Mutating a minibinder against thioredoxin

The target is thioredoxin from Cytomitobacter.

Target sequence: MNVININQENLNKLESGLCVLDFWAQWCGPCLNFSPIFEQVAKESNDGVSFCKINIDEMSSISQNYNVRSIPTLVILKDGKEIDRKTGSMSAEDLQKWINSNID

Starting binder: QRKLPKEKKKKYLEKLKEFMKEGKEAKNIKEILGFDEVDEEDLYEIEVQFNDKVQENYDEYLEGIEKKSKEFVIYSFLLSILN

All structures and binding effects described here come from computation, and none has been measured.

1. What does E47M+D59W+L62N+K70R do to the starting binder, our first parent? It is predicted to be strongly deleterious. In the parent, D59 and K70 form salt bridges with target R69 and E58, L62 rests against target I56 and Q64, and E47 grazes target W27. The variant has no reliable placement, so the responsible mutation is unclear.

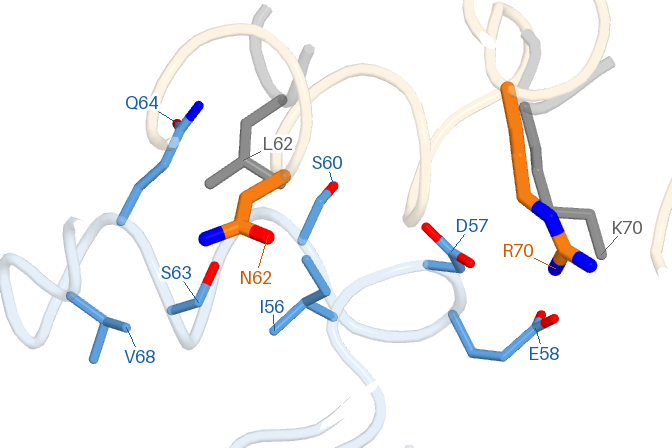
L62N and K70R overlaid on the parent's pose near target I56, E58 and Q64, with old side chains gray, new ones orange and target residues blue. Here and below, any dashes link polar atoms that lie close in one sampled model; the text counts only contacts that most of the models share.

2. How does I65N fare alone? It is expected to hurt badly. I65, in the binder's fourth helix, lies against target S60, and with asparagine no dependable complex emerges. A polar amide may be a poor substitute for a nonpolar side chain here.

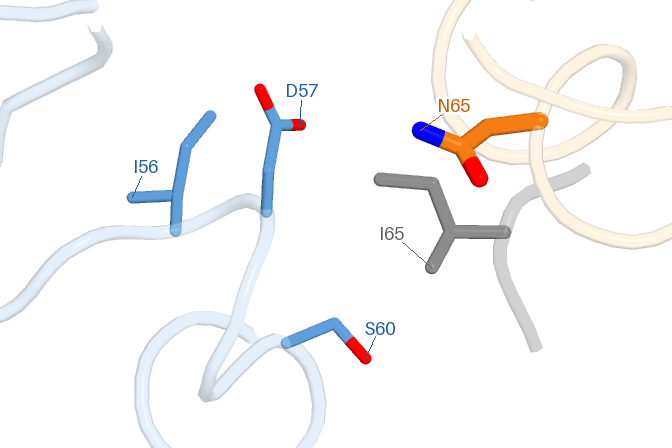
I65N beside target I56, D57 and S60.

3. What about Y58I, in the same helix? This mutation is predicted to boost binding greatly, and the variant becomes the parent. Tyrosine spans target I56 and V68 through I71, whereas isoleucine keeps only R69, S70 and I71. Meanwhile, binder Y61 reaches target I56, L62 reaches target S63 and E66 gains a hydrogen bond to target S61, though K70 loses its salt bridge. The smaller side chain may let the helix settle better.

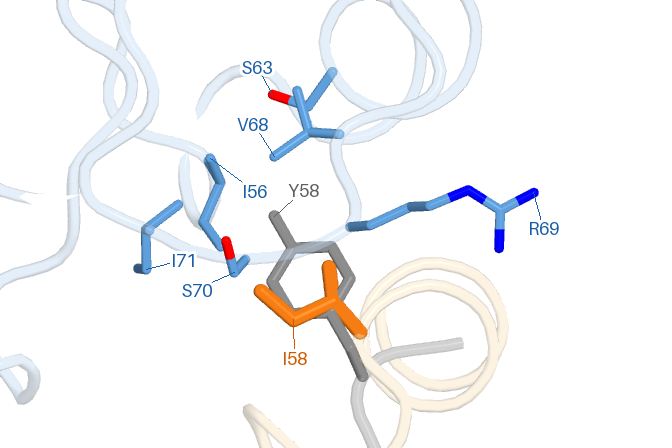
Y58I with target I56 and V68 through I71.

4. Does F50S+L62M+I65Q+E66Y improve on the new parent? No, it is predicted to be very harmful, and its binding position is uncertain. Parent F50 touches target W27, L62 covers the target's I56–Q64 patch, I65 meets target D57, and E66 hydrogen-bonds to target S60 and S61. Losing the ring at 50 or the carboxylate at 66 could contribute.

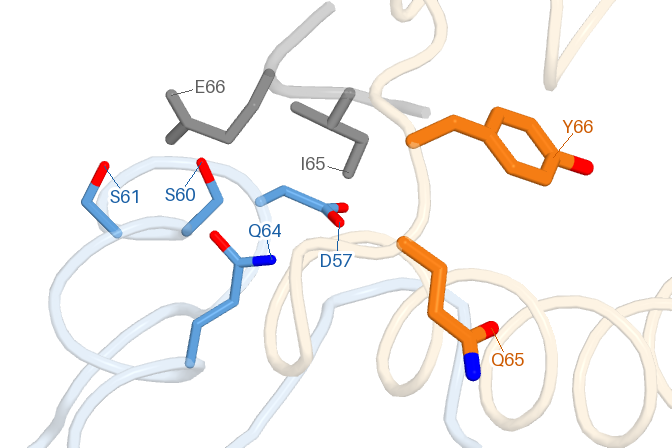
E66Y and I65Q overlaid on the parent's pose near target D57, S60 and S61.

5. What follows from N51F+Q55L+I58H+L62S? Binding is predicted to diminish sharply, with no trustworthy pose. N51 normally touches target W27. Leucine cannot reproduce the Q55 amide's hydrogen bonding to the target I71 backbone, while histidine and serine put polar groups where I58 and L62 supply nonpolar contact. Any of these might matter.

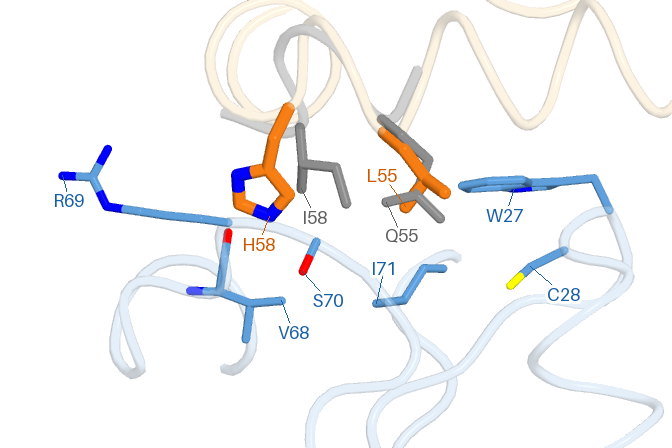
I58H and Q55L overlaid on the parent's pose near target W27 and V68 through I71.

6. Is F50Q+Q55M+D59P+I65M tolerated? A large deleterious effect is predicted, and the binder cannot be placed with assurance. The mutations remove the ring beside target W27 and the amide beside target I71, and alter the contact with target D57. D59 only brushes the target in this parent, but proline could distort its helix.

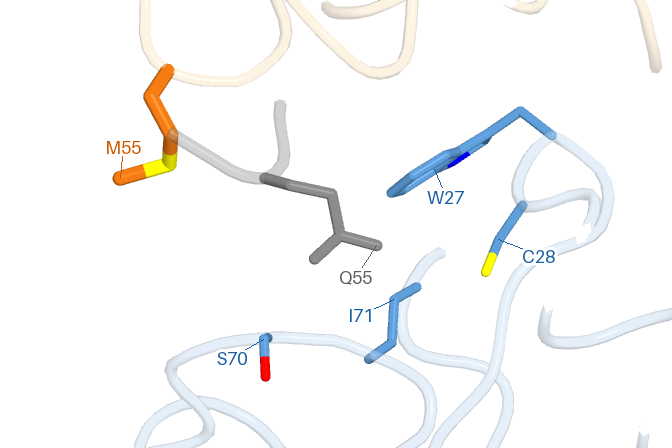
Q55M overlaid on the parent's pose near target W27, S70 and I71.

7. What happens with Q55N, in the third helix? It is predicted to be neutral, so the parent stays. The shorter amide retains the hydrogen bond to the target I71 backbone and leans on S70 instead of I71. Binder I58 trades target I71 for V68, and E66 loses a hydrogen bond to target S61. Either amide length seems to serve.

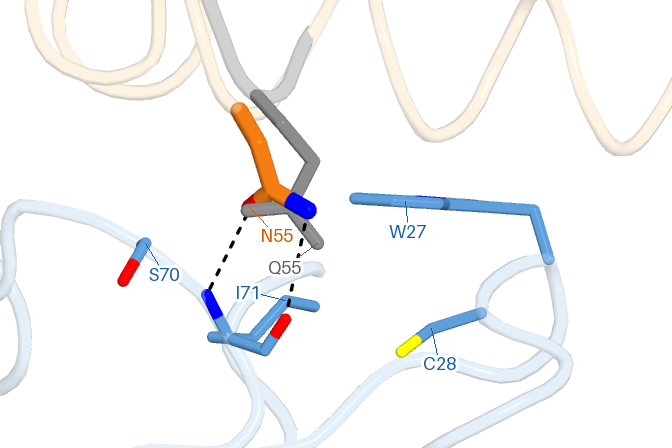
Q55N beside target S70 and I71.

8. How does F50Y+D59A+Y61E+E63Q compare? It is expected to hurt severely and yields no convincing pose. D59 and E63 are peripheral, and position 50 stays aromatic. Y61, however, touches target W27, I56 and D57 and hydrogen-bonds to W27 and D57. Replacing it with a negative charge near D57 is a plausible cause, though not an isolated one.

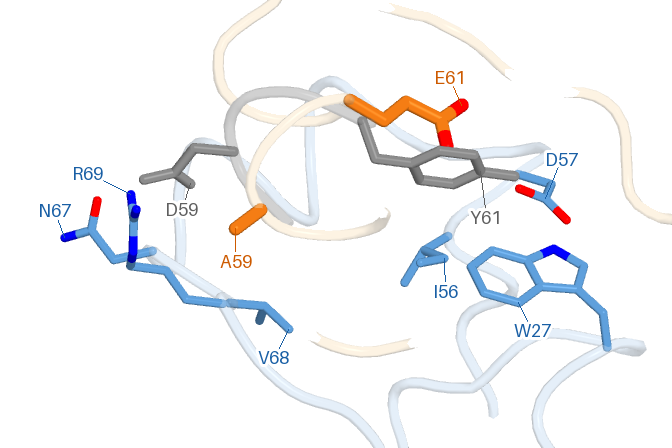
Y61E and D59A near target W27, D57 and R69.

9. And E47L+Y61M+L62I+K70R? This set is also predicted to be very harmful, leaving the complex unresolved. E47 hardly meets target W27, and the swaps at 62 and 70, beside target I56 and D57 respectively, preserve chemical character. Methionine lacks Y61's ring and hydroxyl, which may be the larger loss.

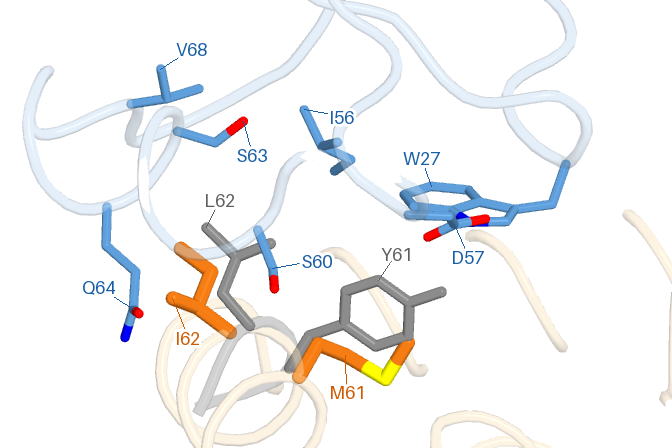
L62I and Y61M overlaid on the parent's pose near target W27, I56 and Q64.

10. Where does F50M+D59E+Y61A+E66R lead? The prediction is greatly diminished binding, without a reliable arrangement. The F50 and Y61 rings both leave target W27, and the charge facing target S60 and S61 is reversed. Together with rounds 8 and 9, this suggests that Y61 matters, although it never changes alone.

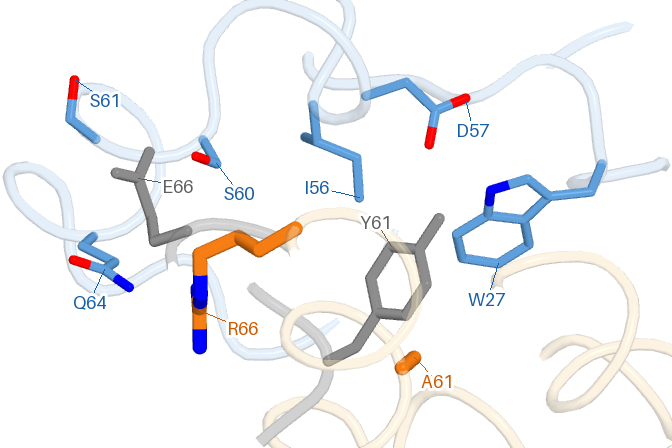
E66R and Y61A near target W27, D57, S60 and S61.

11. What is the effect of I65K? It is predicted to be deleterious. Lysine keeps isoleucine's contact with target D57 and adds hydrogen bonds to that residue's backbone and to target S60. However, binder Y61 loses target I56, and L62 loses target S60 and S63. The new bonds apparently fail to repay the lost packing.

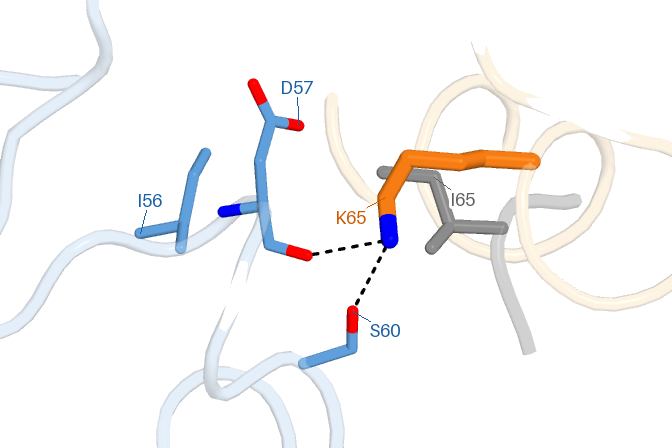
I65K beside target I56, D57 and S60.

12. Does I46L make a difference? It is predicted to be harmless but no improvement, and the parent is retained. Neither side chain at this third-helix position makes lasting contact with the target, which fits the result.

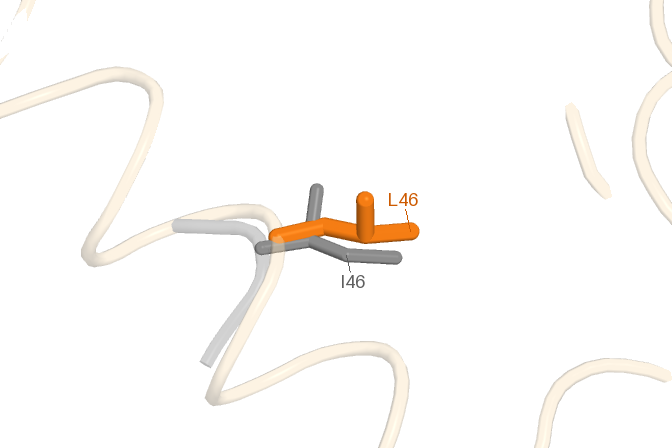
I46L, with no target residue close enough to draw.

13. What does N51S+Q55N+L62F+I65V bring? It is predicted to be beneficial, and this variant becomes the parent. S51 adds target C28 to its W27 contact, N55 keeps the bond to the target I71 backbone, and F62 covers target I56, S60 and Q64. V65 withdraws from target D57, and E66 from target S60. Elsewhere, binder I29 reaches target W27, Y44 reaches target G29, and I58 trades target I71 for V68. Q55N alone is neutral in round 7, but the gain cannot be assigned to any single mutation.

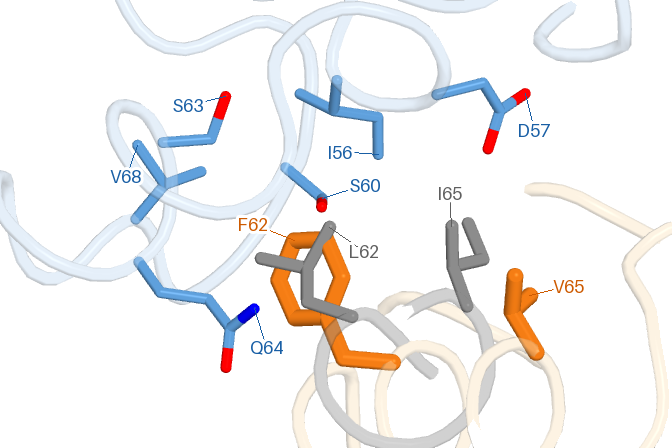
L62F and I65V near target I56, D57, S60 and Q64.

14. Can this parent accommodate I58E? The mutation is expected to hurt greatly, and no credible pose remains. Isoleucine lies along target V68, R69 and S70. Despite the nearby arginine, glutamate probably pays too high a price for partly burying its charge.

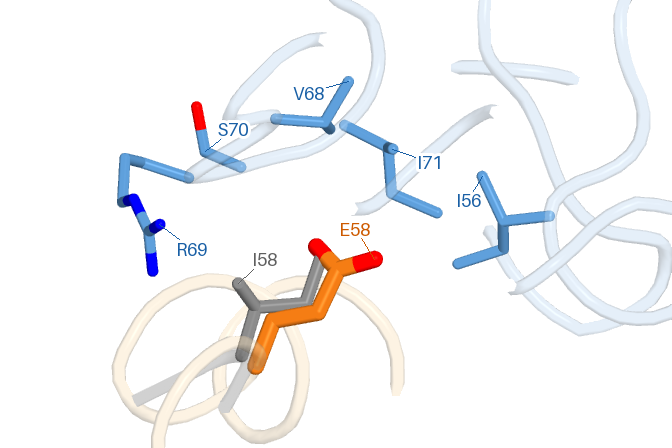
I58E overlaid on the parent's pose beside target V68, R69 and S70.

15. How about A26L+N28S+I58Y+E66L? Predicted binding diminishes steeply. In a binder loop, L26 gains target W27 while S28 stays marginal, as does L66 in the fourth helix. Y58 reaches target I56, but F62 loses it, Y44 loses target G29, and S51 shifts from target W27 to P30. A new salt bridge from K70 to target D57 does not rescue the variant. As round 3 suggests, tyrosine may crowd this site, though other mutations accompany it here.

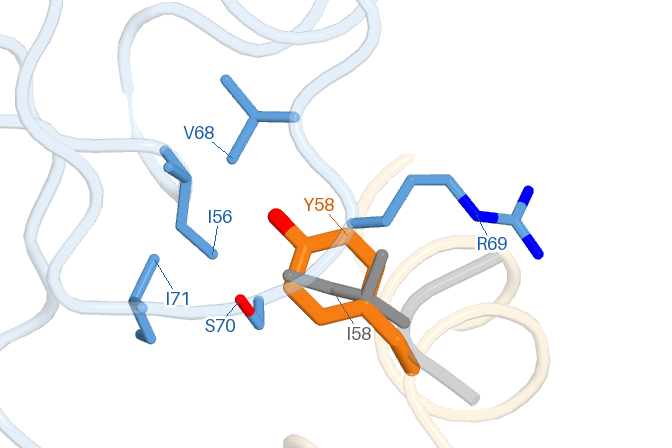
I58Y beside target I56 and V68 through I71.

16. What does E47Q change? It is predicted to be highly deleterious. In this parent, the backbone of E47 hydrogen-bonds to that of target G29, whereas Q47 merely skims the target's W27–L32 stretch. Binder S51 and V54 lose target W27, and I58 loses target V68, despite some new contacts elsewhere. The binder seems to shift, but the contacts do not explain why removing the charge would cause that.

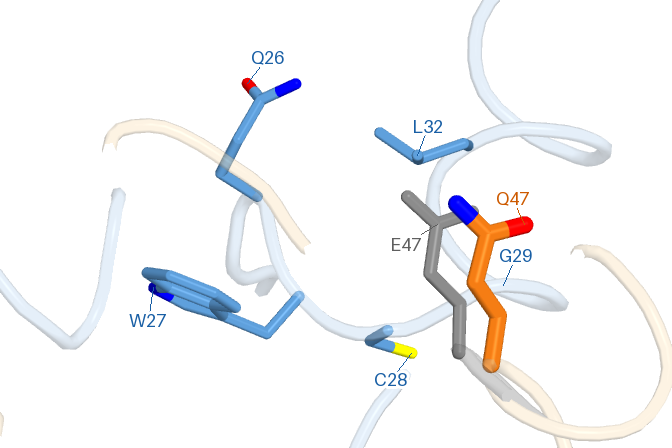
E47Q near target W27, G29 and L32.

17. What comes of V54N+D59E+F62Y+I74T? It is predicted to do considerable harm, and its placement is unreliable. Polar groups arrive at V54, which touches target W27, at I74, which grazes it, and at F62, beside target I56. D59, salt-bridged to target R69 in this parent, is lengthened. These effects cannot be separated.

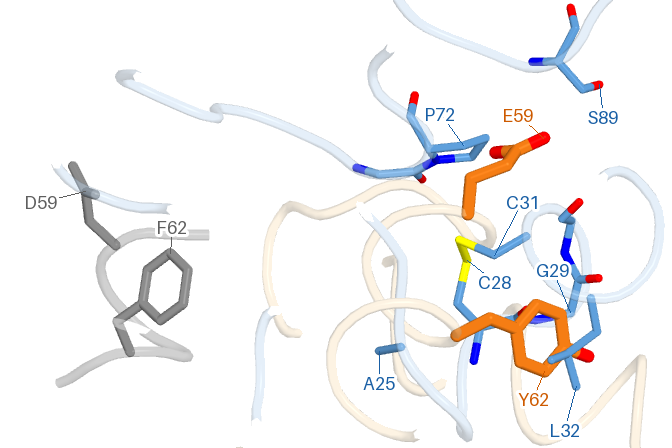
F62Y and D59E overlaid on the parent's pose, with target residues including C28, P30 and I71.

The best design is the round 13 variant, which carries N51S+Q55N+Y58I+L62F+I65V. It is predicted to bind far better than the starting binder, with a confidently modelled interface.

Final binder: QRKLPKEKKKKYLEKLKEFMKEGKEAKNIKEILGFDEVDEEDLYEIEVQFSDKVNENIDEYFEGVEKKSKEFVIYSFLLSILN

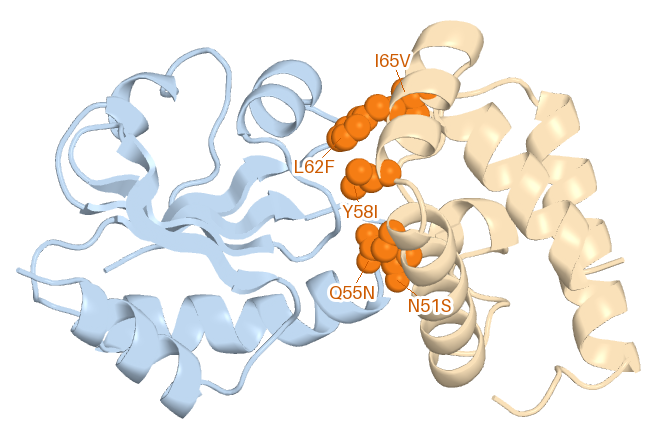
The final complex, with the target pale blue, the binder pale orange and side chains that differ from the start as orange spheres.

The predictions favor a largely nonpolar surround for target W27, supplied by binder I29, F50, V54 and Y61, with S51 alongside. Y61 also hydrogen-bonds to target W27 and D57. Along target V68–I71, they favor isoleucine at binder position 58, the clearest single gain, and an amide at 55 to engage the I71 backbone, with D59 pairing with target R69. Leucine or phenylalanine at 62 covers target I56, S60 and Q64. Isoleucine or valine suits 65, and glutamate is preferred at 47, beside target G29.

The single mutations argue against tyrosine or glutamate at 58, asparagine or lysine at 65, and glutamine at 47. Replacing F50 or Y61 also looks risky, although that evidence comes only from combined mutations.